# Side-chain replacements in a nanobody against a Bacillus DUF2262 protein

The target is a DUF2262 domain-containing protein from Bacillus, and the sequence here may be one domain of it.

Target sequence: SLRTANQLMQEQAKWDSSIKSFAANQLIDLAKDRKEQDESAEKQEELTLNQFISRISLESLHVYPQGEFEVYYHDGDLFWGHVIIVTGNINGSFHDAHIAG

Starting nanobody (VHH, 119 residues): QVQLVESGGGLVQPGGSLRLSCAASGSIFIFDLMGWYRQAPGEQRESVASMTKRGRTNYADSVKGRFTISRDNAKNTVALQMNSLKPEDTAVYYCHARRLSRHEYLSYWGQGTQVTVSS

This is the structural model for those sequences.
């Protein structure tokens, strides 16, 4: 809704940080597995949550009734250019983080 | 095509145990992620436990120490050992599997199996 979109826009830095953290926690293990498959195990440094968060960037925000939203992130090549999607509600509950595309 | 079939649900008293199993058929690849979600009536589906192809595990805080996920990559199976069950664990449990490649991201869900924890 318009109210949900306005609230998210006014506090963008705060909600963006929270949503990225959720996405990182949900998806970092998959990103680590992909990295290990693509790179030599002998010289690999472990991908960190902060590195995950710093590599993804906001693409778009979609708002729905009852405070529901979907946020799309560019994946920063963590997943070959697929899109990261986080769904949740403005009340602070996040439902899922997944990859599409 | 790919189908996920769950088993092992049922009715159990608080403090009891159940073991859920899920077998994938029709797949020629090892899934990059297999795991379990659950949904209680009127609630959103939530992640319970997952394990990557290379053995990394993640658990919801509410089940840590009580639930253990395991998988057999060669058979494309995943299991969830649920100990010390509580009424709050009552839900339909869904097997979930994900395939991630350079060109596609595929997600598969089972039909669900009911777990009821009640005295």
């Amino acid at each position: 809704s318009l109210r949900t979109a306005n609230q998210l826009m006014q506090e963008q830095a705060k909600w963006d940080s929270s949503i990225k953290s959720f996405a990182a926690n949900q998806l970092i293990d998959l990103a680590k597995d992909r990295k290990e498959q693509d790179e030599s195990a002998e010289k690999q440094e472990e991908l960190t949550l902060n590195q995950f968060i710093s590599r993804i960037s906001l693409e778009s925000l979609h708002v729905y009734p009852q405070g529901e939203f979907e946020v799309y992130y560019h994946d920063g090549d963590l997943f070959w250019g697929h899109v990261i999607i986080v769904t949740g509600n403005i009340n602070g509950s996040f439902h899922d983080a997944h990859i599409a595309g | 095509q790919v189908q996920l079939v769950e088993s092992g649900g049922g009715l159990v008293q608080p403090g009891g145990s159940l073991r859920l199993s899920c077998a994938a058929s029709g797949s020629i690849f090892i899934f990059d992620l297999m795991g379990w979600y659950r949904q209680a009536p009127g609630e959103q589906r939530e992640s319970v436990a997952s394990m990557t192809k290379r053995g990394r595990t993640n658990y919801a805080d509410s089940v840590k120490g009580r639930f253990t996920i395991s998988r057999d990559n060669a058979k494309n199976t995943v299991a969830l050992q649920m100990n010390s069950l509580k009424p709050e664990d009552t839900a339909v449990y869904y097997c979930h599997a994900r395939r991630l490649s350079r060109h596609e991201y595929l997600s598969y869900w089972g039909q669900g199996t009911q777990v009821t924890v009640s005295s």

The target site includes a helical stretch rich in acids (D29, D33, E36), a loop carrying F79, W80 and H82, and strand residues including H95, D96 and I99. Initially, the binder's CDR2 faces the acids, CDR3 reaches the loop, and the framework meets the strand. Numbering is sequential along each chain and follows no antibody scheme.

Every structure and binding effect here is computed, not measured. Each round is compared with the parent sequence, meaning the best design so far, and its replacements carry forward only where stated.

## Round 1: R56Y and S101G

Set against the target, the R56Y/S101G variant shows a predicted loss in affinity. Binder R56, in CDR2, originally forms salt bridges with target D33, E36 and E46, which tyrosine cannot make. Glycine may also loosen CDR3, where S101 has a backbone hydrogen bond to target H82. The variant cannot be placed reliably, so both explanations are inferences.

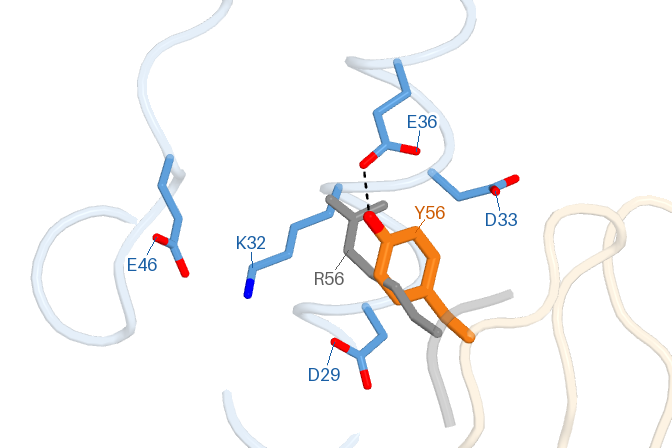
R56Y beside target D29, K32, D33, E36 and E46, with the old side chain gray, the new one orange and target residues blue. Here and below, any dashes link polar atoms that lie close in one sampled model; only those that persist from model to model count as bonds in the text.

## Round 2: T52M and H103R

The modelled interaction between the target and the T52M/H103R variant suffers. Binder T52 sits against target D29 and hydrogen-bonds to D33, while binder H103 only grazes target H82. No trustworthy pose emerges, but methionine is longer and lacks threonine's hydroxyl, making it a reasonable suspect.

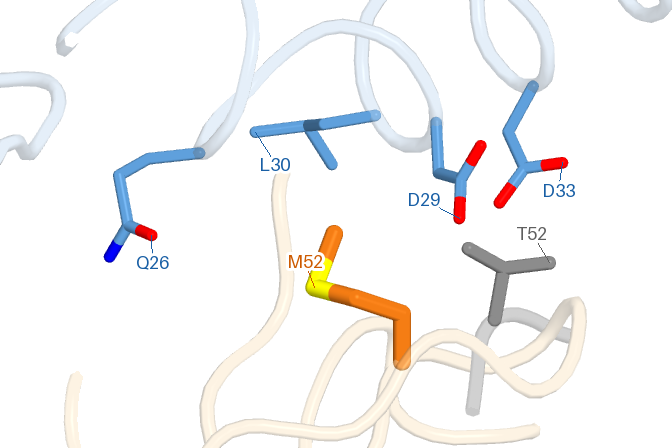
T52M with target Q26, D29, L30 and D33.

## Round 3: K53R and E104P

With K53R and E104P in place, the binder is predicted to bind worse. Both original residues are peripheral: K53 brushes target D33 and Q37, and E104 brushes target H82. Proline might distort CDR3, but the variant's placement is uncertain and the contacts don't explain the loss.

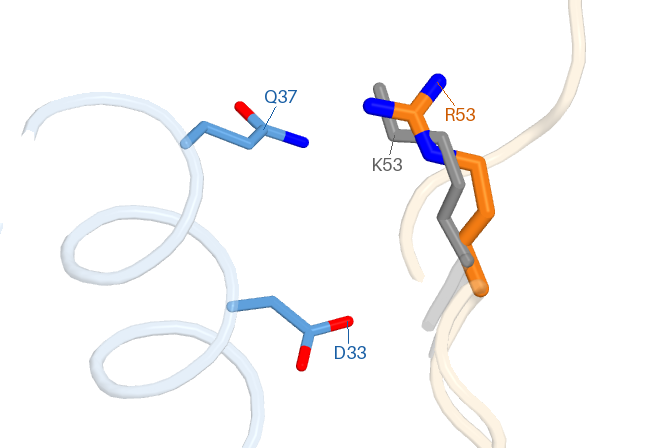
K53R near target D33 and Q37.

## Round 4: R98A

R98A is expected to improve binding, and it joins the parent sequence. The CDR3 arginine only skims target L27, D96, A97 and H98. Alanine makes no lasting contact, but framework Y37 now packs against target D96, already its hydrogen-bond partner. Removing a bulky, little-used side chain may let the framework settle onto the strand.

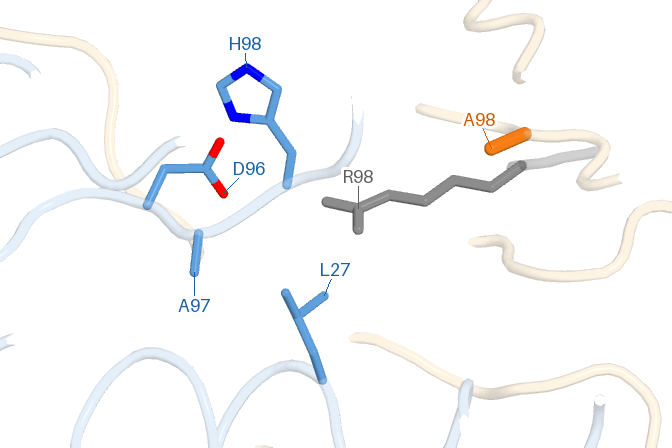
R98A with target L27, D96, A97 and H98.

## Round 5: S101T

Incorporating S101T leaves predicted affinity about the same, so serine stays. Both residues hydrogen-bond to target H82 through the backbone, a contact that threonine's extra methyl group need not affect.

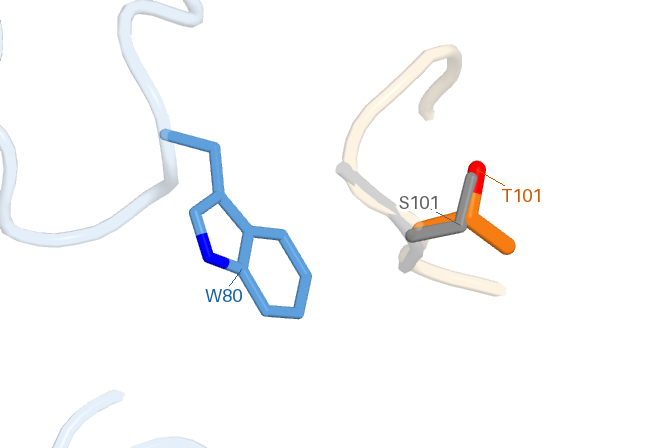
S101T near target W80.

## Round 6: F29S, K53R and R54K

There is reason to expect that F29S, K53R and R54K together strengthen binding, and all three are kept. The contacts don't show why. Binder position 29, in CDR1, has no stable contact either way, and position 53 stays marginal. Binder K54 reproduces arginine's backbone hydrogen bond to target D33 and salt bridge to E36. No single replacement can take the credit.

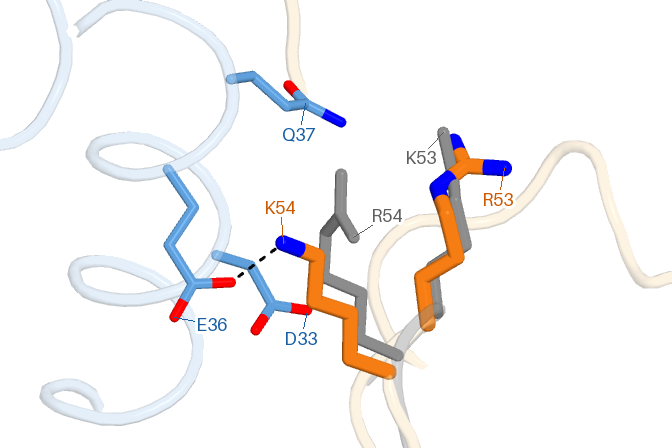
R54K and K53R with target D33, E36 and Q37.

## Round 7: L100F

The L100F variant shows essentially no change in computed affinity, and leucine stays. This CDR3 residue rests on a largely hydrophobic patch of target L30, F79, W80, H82 and I99. Phenylalanine keeps all but H82, while binder N58 and Y105 gain hydrogen bonds to the target backbone. The patch seems to accept either nonpolar shape.

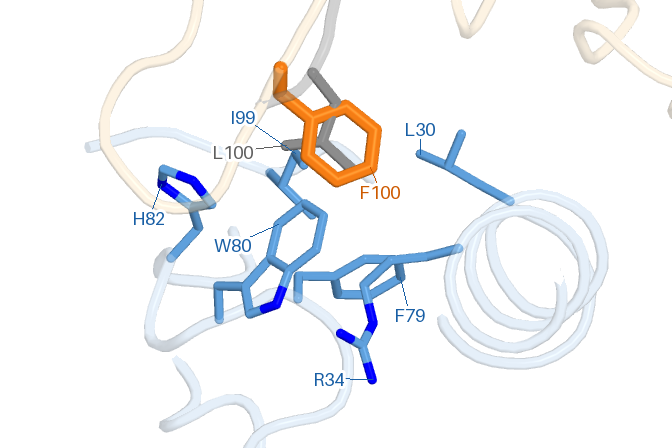
L100F among target L30, R34, F79, W80, H82 and I99.

## Round 8: N58R, L100Y and S101P

The predicted interaction of the N58R/L100Y/S101P variant with the target suffers badly, and there is no dependable pose to inspect. Binder N58 only brushes target N25 and Q26, and arginine adds bulk there. Tyrosine brings a hydroxyl to the hydrophobic patch, and proline constrains the backbone that bonds to target H82. Any of these could be responsible.

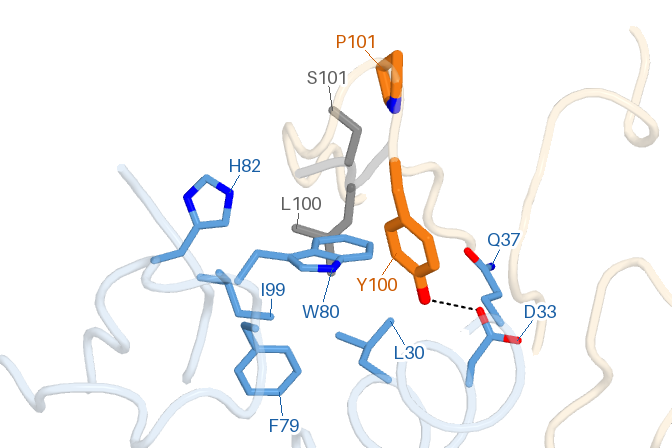
L100Y and S101P with target L30, D33, Q37, F79, W80, H82 and I99.

## Round 9: R56E and R102L

With R56E and R102L in place, modelled binding is far worse, and the variant has no clear placement. Glutamate reverses the charge that pairs with target D33 and E36, so repulsion is a likely contributor. Replacing binder R102, which lies against target W80, may add to the cost.

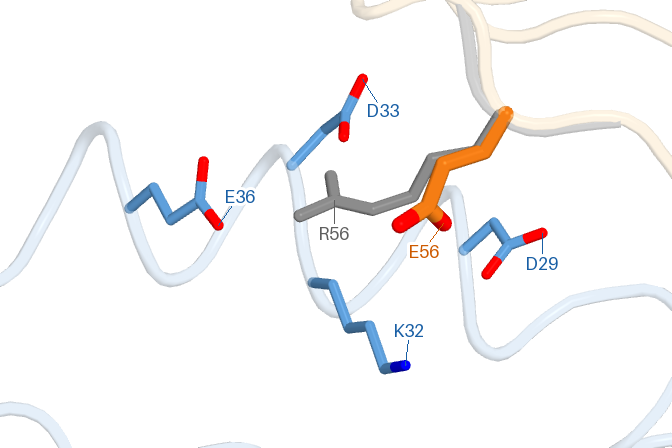
R56E, with the variant laid onto the earlier design's pose, beside target D29, K32, D33 and E36.

## Round 10: K54H and E104T

K54H with E104T is expected to weaken binding. Histidine keeps the backbone bond to target D33 and adds another hydrogen bond to it, but gives up the salt bridge to target E36. Binder position 104 stays peripheral, while framework S47 loses its hydrogen bond to target Q26. The two replacements' effects can't be separated.

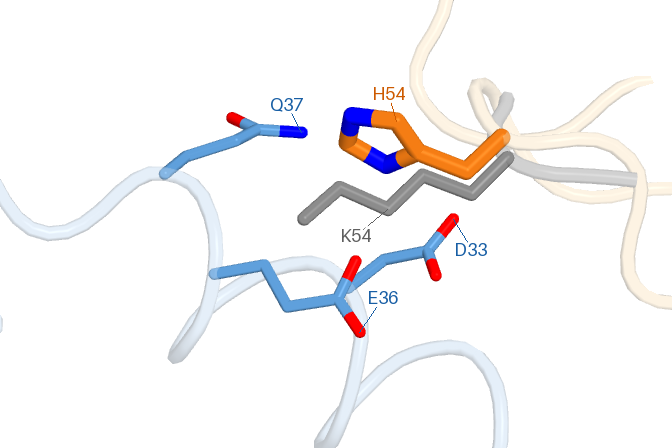
K54H with target D33, E36 and Q37.

## Round 11: H103P, E104P and L106G

Incorporating H103P, E104P and L106G is predicted to reduce affinity. These CDR3 positions hardly touch the target before or after, but their neighbours rearrange. Binder L100 leaves target L30 and F79, and the backbone bond to target H82 passes from binder S101 to L100. Two prolines and a glycine probably reshape the loop that presents the leucine.

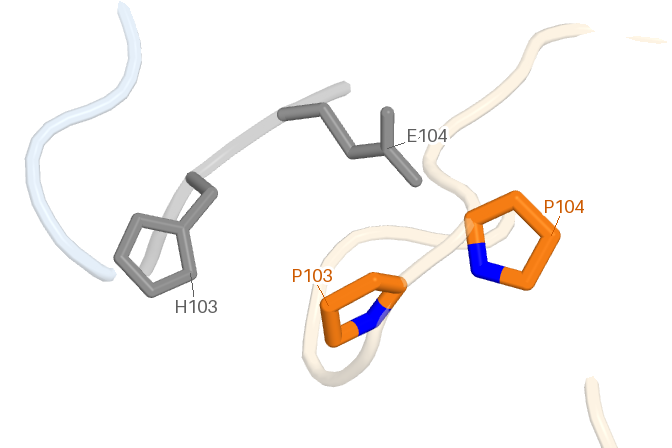
H103P and E104P, with the old binder laid onto the new pose and no target residue near enough to draw.

## Round 12: T52S, R56F and Y105F

Expect T52S, R56F and Y105F together to make binding much weaker. Serine loses threonine's hydrogen bond to target D33. Binder F56 still rests on target D29 but forms no salt bridges, and binder K54 loses its hold on target D33. Binder F105 keeps tyrosine's packing on target I99, which suggests that the trouble lies in CDR2.

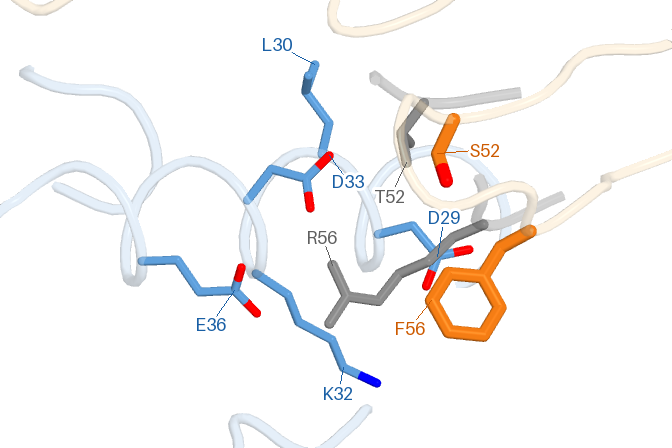
R56F and T52S with target D29, L30, K32, D33 and E36.

## Round 13: D32V, L100I and E104S

The D32V/L100I/E104S variant shows a large predicted loss in affinity. The new CDR1 valine packs against target L30, isoleucine loses that same contact, and serine remains peripheral. Binder T52 and K54 both lose their hydrogen bonds to target D33, so replacements outside CDR2 may be pulling it out of position.

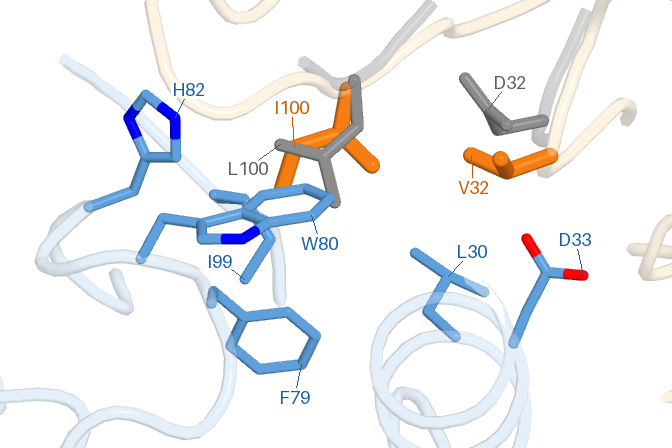
L100I and D32V with target L30, D33, F79, W80, H82 and I99.

## Round 14: L33Q and L100F

The computed interaction between the target and the L33Q/L100F variant is essentially unaffected, and neither replacement is kept. Glutamine in CDR1 reaches target L30, where binder L33 has no steady contact, and phenylalanine again covers the patch apart from target H82. An added contact need not bring a net gain.

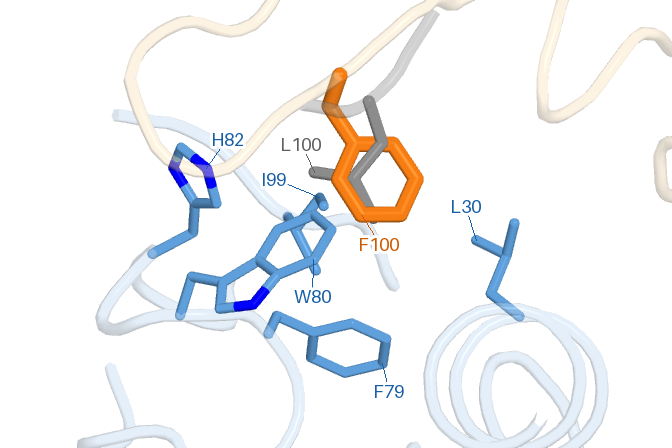
L100F with target L30, F79, W80, H82 and I99.

## Round 15: R102L and E104T

With R102L and E104T in place, the prediction is weaker binding. Leucine still meets target W80 and threonine grazes target H82, but the pose shifts. Framework Y37 and Q44 lose target D96 and H95, respectively, and binder D32 approaches the like-charged target D33. The cost may come from this wider movement.

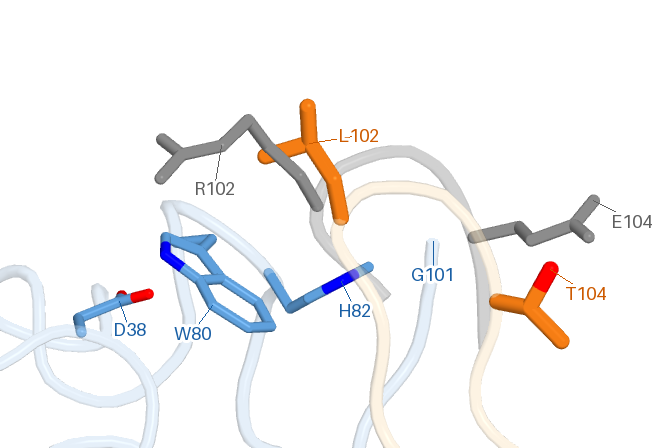
R102L and E104T with target D38, W80, H82 and G101.

## Round 16: K54L and R56K

K54L with R56K is expected to leave binding about as is, so the parent sequence stands. Leucine preserves the backbone bond to target D33, and lysine rests on target D29. Both positions lose their salt bridges, which cautions against blaming earlier losses on those bridges alone. A positive charge near the acids may be enough.

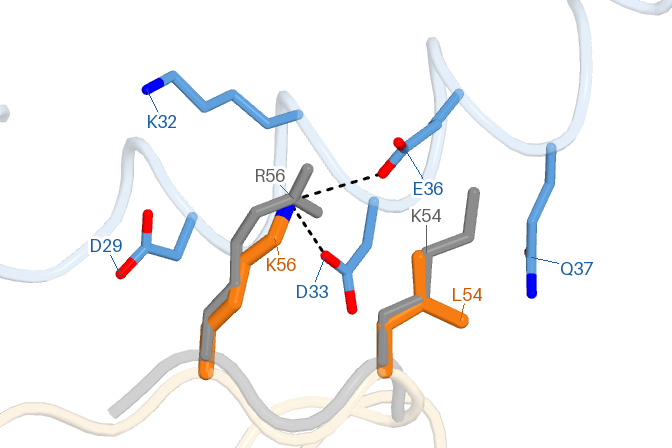
R56K and K54L with target D29, K32, D33, E36 and Q37.

## Round 17: N58H and S101L

Incorporating N58H and S101L is predicted to boost affinity, and both enter the parent sequence. The CDR2 histidine packs against target Q26, which asparagine only brushes. Binder L101 keeps the backbone bond to target H82, and neighbouring L100 gains contact with target R34. Closer packing is a plausible cause, though neither replacement is tested alone.

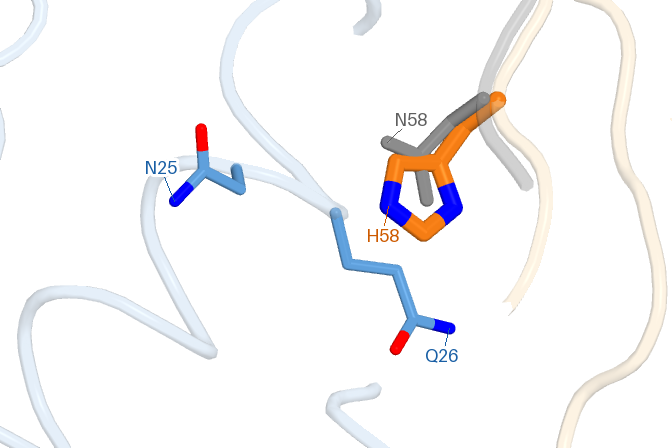
N58H beside target N25 and Q26.

## The resulting design

The best design carries F29S, K53R, R54K, N58H, R98A and S101L. Its predicted binding is far better than that of the starting nanobody, and its interface is modelled with confidence.

Final sequence: QVQLVESGGGLVQPGGSLRLSCAASGSISIFDLMGWYRQAPGEQRESVASMTRKGRTHYADSVKGRFTISRDNAKNTVALQMNSLKPEDTAVYYCHAARLLRHEYLSYWGQGTQVTVSS

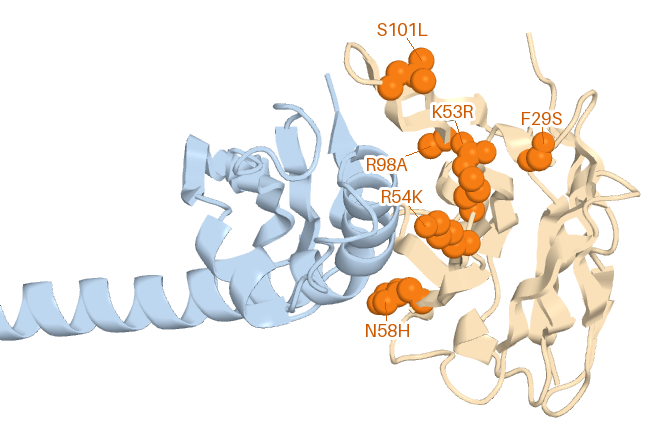
The whole final complex, with the target pale blue, the binder pale orange and side chains that differ from the start as orange spheres.

## What this target wants from a binder

At the acidic helix, the predictions favor a CDR2 that holds target D33 through threonine at binder position 52 and the backbone at 54, where the side chain can vary. Position 56 appears to want a positive charge, since every variant with an aromatic or acidic residue there fares worse, although each also carries other replacements.

At the hydrophobic patch, they favor leucine or phenylalanine at binder position 100, with R102 on target W80 and an aromatic ring at 105 on target I99. Serine, threonine and leucine at binder position 101 all preserve the backbone bond to target H82, and leucine does well together with histidine at 58. Along the strand, framework Y37, Q44, E46 and S47 engage target H95 and D96, and a small alanine is preferred to arginine at binder position 98.

The predictions argue against proline or glycine at the CDR3 positions tried, with the caveat that these always come in combinations. They also disfavor replacements that draw CDR2 off target D33 or the framework off the strand, even when new contacts form elsewhere.